# Mutations in a minibinder against ribosomal protein uL5

The target is uL5, a protein of the large ribosomal subunit, from the Patescibacteria group. The sequence used here may cover just one domain of it.

Target sequence: MSTSTSITKQRQKTAYQALAETFGYTSTMQGPRIVKVIVSSGVGKKRDKKQLELIENRLAKITGQKPSARAAKTSIAAFKVREGDTVGLQVTMRGARAYDFVDKLIHIALPRTRDFRGLKAGAIDDMGNFTIGLKDHTIFPETSDEDLKDVFGFAVTIVTTAKSKAEAEAFLRHLGMPLIVEASKK

The site is a face of the target's β-sheet, together with the surrounding loops. Its middle is rich in small residues such as serine, glycine and threonine, and several lysines and arginines lie around it. The binder is a 90-residue minibinder with five strands of its own.

Starting binder sequence: MYLYYSNRKGGDGEVTWFNFILKDKEKAEKLVKEVLEILKGKDFDLIAFEEDDGDYIINAWVYDVTEEVKEKIRELAKKYDLISFAEVEQ

Structure prediction before any mutation:
């Protein structure tokens, strides 16, 4: 049983109250929530079995879940796919694991990023979901003592119940996401 | 639905990540086919899968993508009732 309360979960609980006046909430059920967090990584230009296993292990440390290694398969007859080629790894986190990952992202990993200048609000789509690319997995301390030659990147997608870009931006700022203020073209 | 496709050509350039989320399986399969057609011959990886909540998620990593290809994907995305469409430079 977990002995700690996630900062992200605590701040999610207060999101409806913090945002209700701005967005007109009339029920706590309207407050935005994190639905799931998806971590995805392409394997790169070479698919060495040993290197794939390394990336799998490191993603497992970062997320607390074993990633799904997907062999190339297709139900789409128009395109040939070489069976057995691994093309990507993905981890989908929900509930406590999603909250714990966002805690680490906001409060540990992003502050450890070299030259970090904040995240652009443009990474939020019109439907309230947030996607960023991370070049360097070693910003997560679970893997920070590893050889830099094996550095890999991955994408993080945070799916929320927010209904608009403005709502999602306000929600993510409420969670502590370091979003910079900038003009964005729409 | 689970589909993984790779046409890596060994490029080391910048990656553009495309993400699509939608609810309809038939439309998701059609979208994947159209994305693959646009990316035919390009340096990319693609993953498409179904989540437990009924979402269909399509991620593509395209290396050294041209503005022409970006515009084709943006126009394609407008044809679908997407829950989410993201284009991210890395």
């Amino acid at each position: 049983m977990s002995t700690s309360t996630s900062i992200t979960k605590q701040r999610q609980k207060t999101a409806y109250q913090a945002l209700a006046e701005t967005f007109g909430y009339t029920s706590t059920m309207q407050g935005p929530r994190i639905v799931k967090v998806i971590v995805s990584s392409g394997v790169g230009k070479k698919r060495d079995k040993k290197q794939l296993e390394l990336i799998e292990n490191r993603l497992a440390k970062i997320t607390g879940q074993k990633p799904s290694a997907r062999a190339a398969k297709t139900s789409i007859a128009a395109f040939k796919v070489r069976e057995g080629d691994t093309v990507g790894l993905q981890v989908t986190m929900r509930g406590a694991r999603a909250y714990d990952f966002v805690d680490k992202l906001i409060h540990i990993a992003l502050p450890r990023t070299r030259d970090f200048r904040g995240l652009k609000a443009g990474a939020i789509d019109d439907m309230g979901n947030f996607t960023i690319g991370l070049k360097d997995h070693t910003i997560f301390p679970e893997t920070s003592d590893e050889d830099l030659k094996d550095v890999f990147g991955f994408a993080v997608t945070i799916v929320t119940t927010a209904k608009s870009k403005a709502e999602a931006e306000a929600f993510l700022r409420h969670l502590g996401m370091p979003l910079i203020v900038e003009a964005s073209k729409k | 639905m689970y589909l993984y496709y790779s046409n890596r050509k060994g490029g080391d350039g910048e990656v553009t990540w495309f993400n699509f989320i939608l609810k309809d399986k038939e439309k998701a399969e059609k979208l994947v086919k159209e994305v693959l057609e646009i990316l035919k011959g390009k340096d990319f990886d693609l993953i498409a899968f179904e989540e437990d909540d009924g979402d269909y998620i399509i991620n593509a990593w395209v290396y050294d993508v041209t503005e022409e290809v970006k515009e084709k994907i943006r126009e394609l995305a407008k044809k679908y009732d997407l829950i989410s469409f993201a284009e991210v430079e890395q």

All structures and binding effects described here come from computation, and none has been measured. In the starting model, the binder's Glu51, Asp53 and Asp55 form salt bridges with target Lys36. Its Tyr4, Trp17, Phe49 and Trp61 lie against the target's strands, and its fifth strand runs past target Asp125, Asn129 and Thr131. Each mutant is made from, and compared with, the best design so far, called the current lead.

1. Ile21Lys/Asp53Thr changes a residue in the binder's second strand that grazes target Val159, and a loop residue that forms a salt bridge with target Lys36. The pair is predicted to be deleterious, and the mutant cannot be placed reliably on the target. Removing an acid and adding a base near Lys36 may spoil the charge match, but the effects of the two mutations cannot be separated.

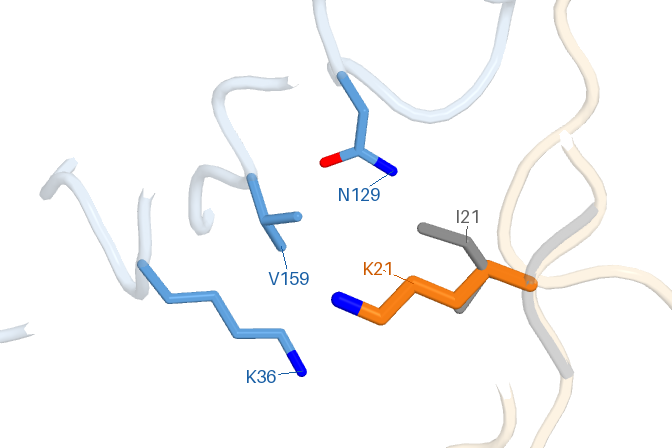
Ile21Lys overlaid on the earlier design's pose, with the old side chain in gray, the new one in orange, and target Lys36, Asn129 and Val159 in blue. Dashes in these pictures mark polar contacts in a single prediction; only those that persist from model to model count as bonds in the text.

2. Phe85Asp puts an acid in the binder's fifth strand, replacing a ring that makes only marginal contact with target Asp125. This is predicted to be deleterious. No dependable bound structure emerges, so I can only suggest that the carboxylate is unwelcome near Asp125, or that the ring supports the binder's own fold.

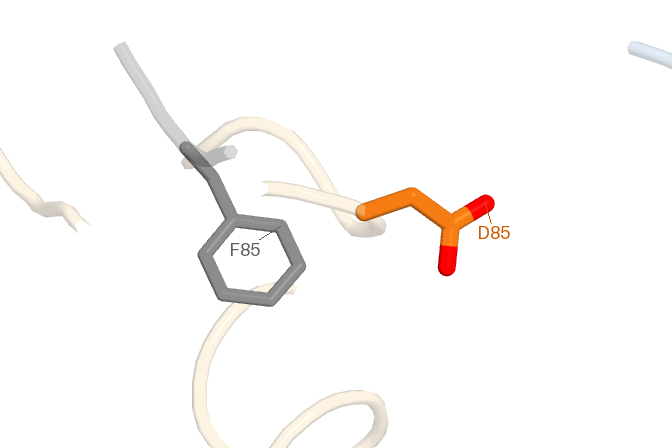
Phe85Asp overlaid on the earlier design's pose, with no target residue near enough to be drawn.

3. Gln90Ser shortens the binder's C-terminal residue, which brushes target Lys135, Gly153 and Phe154. The predicted effect is deleterious, and the docking becomes uncertain. Serine may lack the reach to meet this edge of the site, although such light contacts are thin evidence.

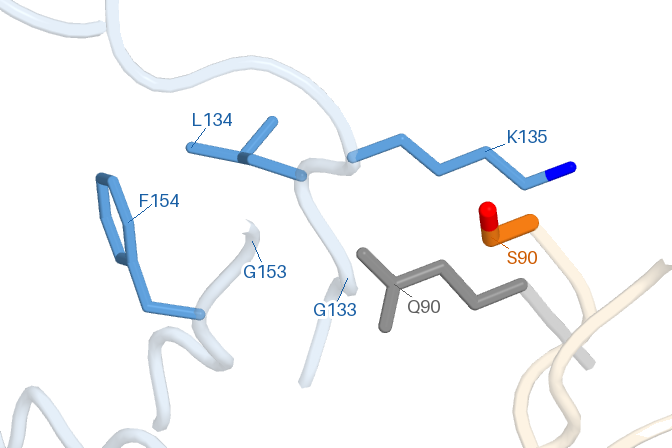
Gln90Ser with target Gly133, Leu134, Lys135, Gly153 and Phe154.

4. In the binder's third strand, Asp45Leu exchanges an acid that just reaches target Val87 for a hydrophobic side chain. The exchange is predicted to be deleterious and leaves the binding mode unresolved. Leucine might seem a natural partner for valine, but the nearby target loop carries Lys45 and Arg47, which probably makes a negative charge more useful here.

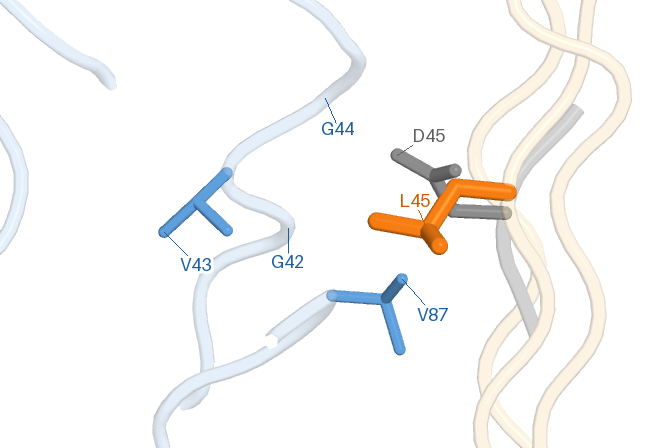
Asp45Leu with target Gly42, Val43, Gly44 and Val87.

5. Asp52Gly removes a side chain that has no persistent target contact, in the loop between the binder's third and fourth strands. It is predicted to be deleterious, with no well-defined complex. Direct contacts do not explain this. The aspartate may shape the turn or contribute to the loop's negative charge.

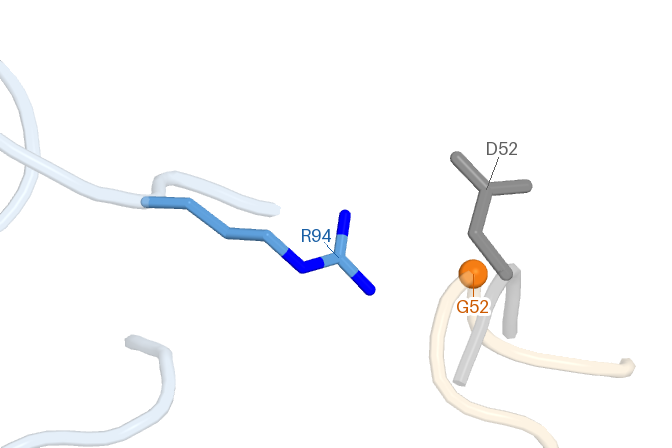
Asp52Gly overlaid on the earlier design's pose, with target Arg94.

6. Ser6Asp adds a charge to the binder's first strand, where the serine has no regular partner on the target. The mutation is predicted to be deleterious, so the starting design remains the current lead. The mutant's placement is too uncertain to show why. Target Arg47 is close by, but a neighboring base is apparently not enough to make an acid fit.

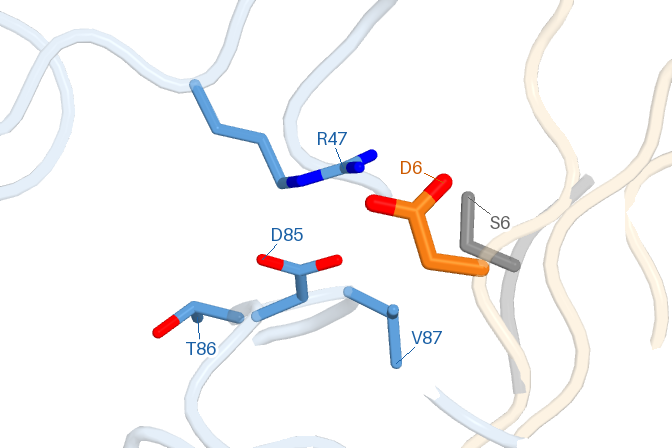
Ser6Asp overlaid on the earlier design's pose, with target Arg47, Asp85, Thr86 and Val87.

7. Lys33Ile replaces a lysine in the binder's first helix that makes no lasting contact with the target. The change is predicted to be neutral and is not kept. The isoleucine does rest against target Phe79, a chemically sensible pairing. Perhaps the contact is too peripheral to matter, or is offset by the cost of a β-branched residue in a helix.

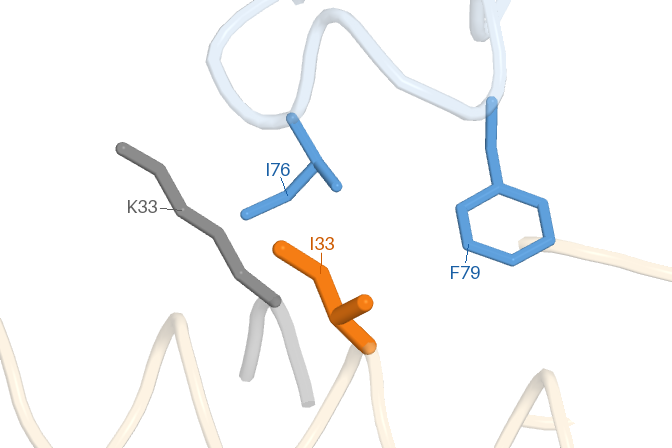
Lys33Ile with target Ile76 and Phe79.

8. Asn19Gln lengthens an amide side chain in the binder's second strand, where the asparagine does not consistently engage the target. This is predicted to be beneficial, and the mutant becomes the current lead. Gln19 forms a hydrogen bond with target Thr157. The extra methylene probably lets the amide span the gap to a hydroxyl that asparagine could not comfortably reach.

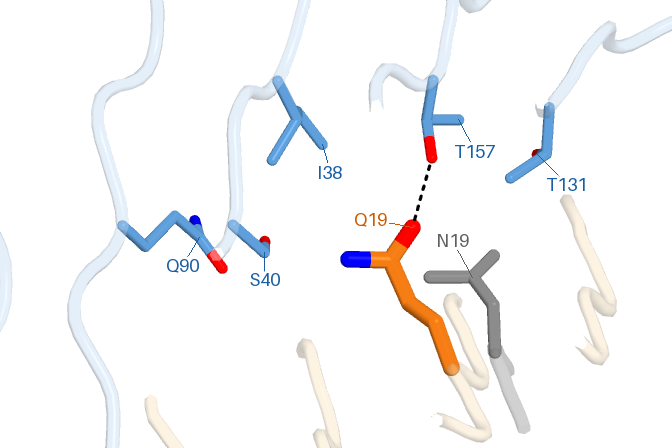
Asn19Gln with target Ile38, Ser40, Gln90, Thr131 and Thr157.

9. Asp52Arg reverses the charge of a binder loop residue that, in the current lead, makes glancing contact with target Arg94. The reversal is predicted to be strongly deleterious, and no trustworthy arrangement of the complex is found. Both glycine and arginine take away an acid near a basic part of the target, which may be their shared problem. Arginine could add outright repulsion.

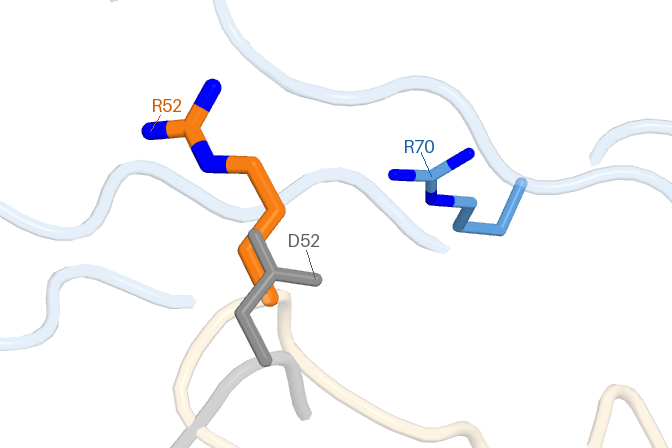
Asp52Arg with target Arg70.

10. Tyr2Phe/Asp55Leu takes the hydroxyl off a first-strand binder tyrosine lying against target Ala78, and replaces a fourth-strand acid paired with target Lys36. Together they are predicted to be strongly deleterious, leaving the binder without a clear position. Leucine cannot make the salt bridge, which is a plausible cause, but the missing hydroxyl may matter too.

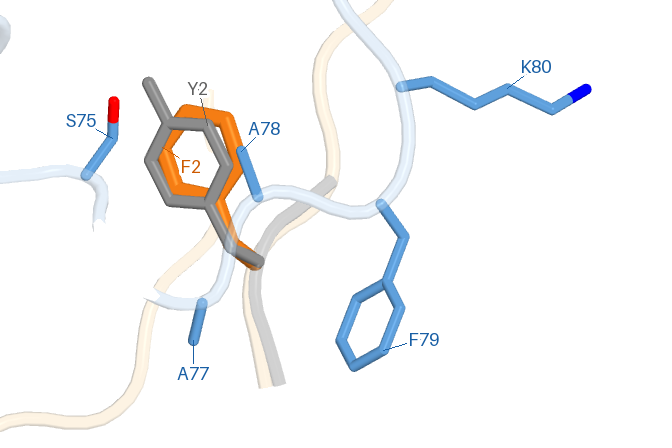
Tyr2Phe overlaid on the earlier design's pose, with target Ser75, Ala77, Ala78, Phe79 and Lys80.

11. Phe85Asn/Val88Ser makes the binder's fifth strand more polar. In the current lead, Phe85 has a backbone hydrogen bond to target Asp125, and Val88 sits against target Thr131 and Ile132. The predicted effect is strongly deleterious, with no reliable model of the new contacts. Both mutations replace good strand formers with poorer ones, so the strand may lose its shape as well as its packing. That would agree with Phe85Asp, although neither mutation is isolated here.

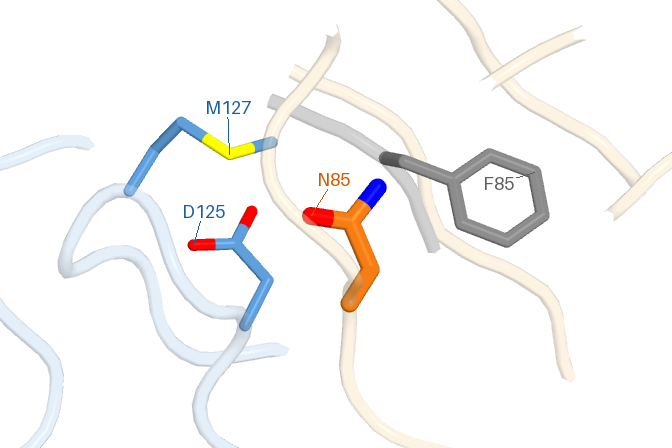
Phe85Asn overlaid on the earlier design's pose, with target Asp125 and Met127.

12. Ile47Ala trims a side chain in the binder's third strand that presses against target Val87 and Gly88. The mutation is predicted to be beneficial, and it joins Asn19Gln in the current lead. Ala47 has no persistent target contact in this model, so no new interaction at this position accounts for the gain. My inference is that isoleucine is too bulky here, and that a methyl group lets the surrounding surfaces fit better.

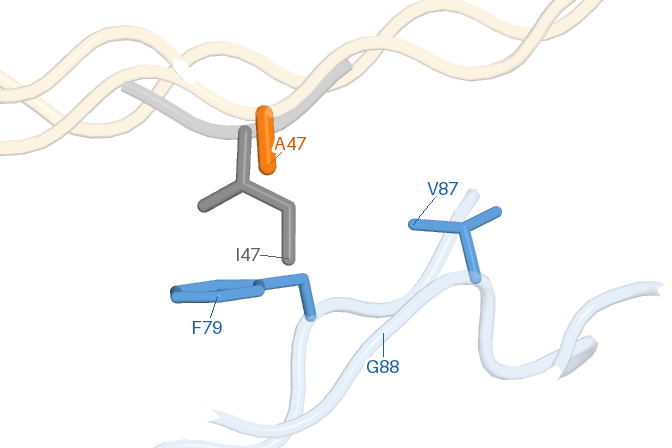
Ile47Ala with target Phe79, Val87 and Gly88.

13. Asp45Phe/Glu51Asp alters two acids in the binder's third strand. Asp45 contacts target Val87, while Glu51 forms salt bridges with target Lys36 and Arg94 and hydrogen bonds with target Gln90 and Thr92. This mutant is predicted to be strongly deleterious. Phe45 spreads over target Gly42, Thr86, Val87 and Gly88, and Asp51 keeps the salt bridges and the bond to Thr92 but loses Gln90. The binder also shifts: its Asp53 gains packing against target Arg94, but its Gly13 and Tyr63 let go of target Lys45, and its Trp17 leaves target Ser40. The larger ring, the shorter acid or both may pull the interface out of alignment, outweighing the added local packing.

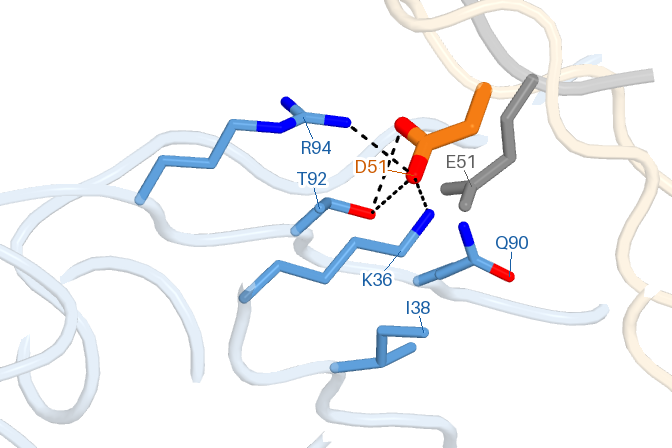
Glu51Asp with target Lys36, Ile38, Gln90, Thr92 and Arg94.

14. Trp17Met/Trp61Tyr replaces tryptophans in the binder's second and fourth strands. Trp17 covers target Ser40, Thr131 and Ala155, and Trp61 covers target Ser41, Gly42, Val87 and Gly88. The pair is predicted to be strongly beneficial, and both mutations pass into the current lead. Met17 retains only Ala155, and Tyr61 only Ser41 and Gly42. Elsewhere, however, binder Tyr5 gains contact with target Val81, Ser6 hydrogen-bonds to target Arg47, and Arg8 settles against target Gly44. Less bulk in the middle probably lets the first strand and its loop close onto the target, though the credit cannot be divided between the mutations.

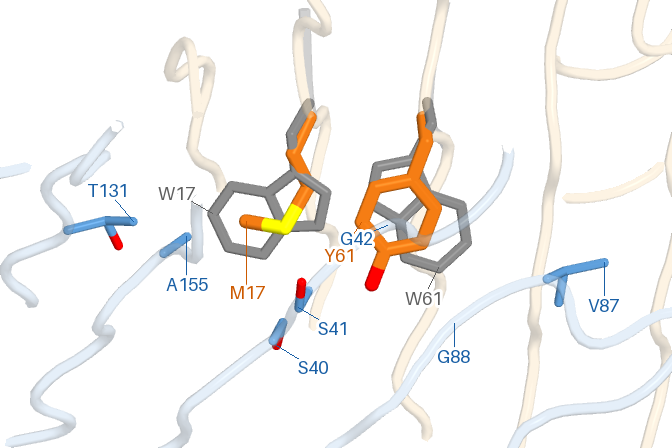
Trp17Met/Trp61Tyr with target Ser40, Ser41, Gly42, Val87, Gly88, Thr131 and Ala155.

15. Tyr5His changes a ring in the binder's first strand that nestles among target Ile76, Phe79 and Val81. It is predicted to be deleterious and is not carried forward. His5 makes no sustained contact with the target, and binder Tyr63 loses its hydrogen bond to the backbone of target Gly44. The smaller, more polar imidazole is probably a poor match for this hydrophobic patch, and losing that support may loosen the neighboring interface.

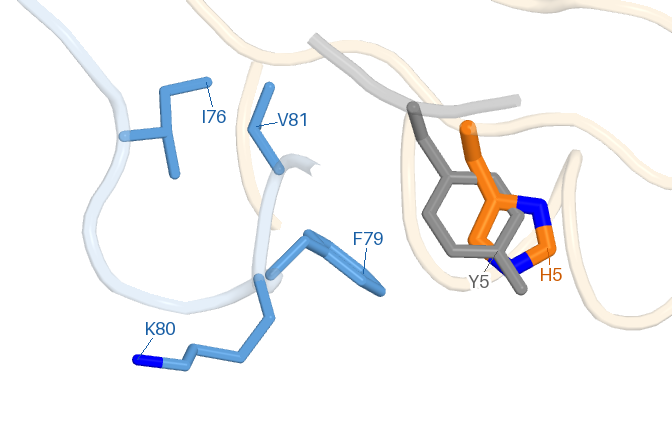
Tyr5His with target Ile76, Phe79, Lys80 and Val81.

The best design overall is mutant 14, which carries Trp17Met/Asn19Gln/Ile47Ala/Trp61Tyr. Its predicted binding is far better than that of the starting design, and its interface is modelled with confidence.

Final binder sequence: MYLYYSNRKGGDGEVTMFQFILKDKEKAEKLVKEVLEILKGKDFDLAAFEEDDGDYIINAYVYDVTEEVKEKIRELAKKYDLISFAEVEQ

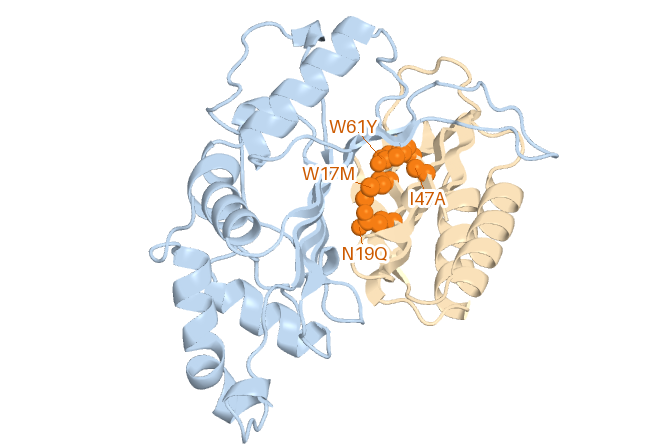
The whole final complex, with the target in pale blue, the binder in pale orange, and the side chains that differ from the start as orange spheres.

Against the middle of this target's sheet, the predictions favor modest bulk and polar groups with enough reach. On the binder, that means Met17 and Tyr61 together in place of the tryptophans, alanine at 47, and glutamine at 19. In the final model, Ala47 touches target Arg70, and Gln19 hydrogen-bonds to target Ser40 and Thr157.

Around that center, they favor acids facing the target's bases: binder Glu51, Asp53 and Asp55 at the patch formed by Lys36 and Arg94, Asp52 alongside them, and Asp45 paired with Arg47. The target's hydrophobic loop of Ile76, Phe79 and Val81 is better served by tyrosine than histidine at binder position 5. Along the fifth strand, the predictions support keeping hydrophobic Phe85 and probably Val88. They also support the terminal Gln90, which ends up hydrogen-bonded to the backbone of target Ser40 and Gly42.

The models argue against stripping charge from the acidic loop, putting an acid at binder position 6, making the fifth strand more polar, or placing a large hydrophobic residue at 45. They also caution against adding bulk simply to touch more of the target, since smaller central side chains appear to let the rest of the binder fit better.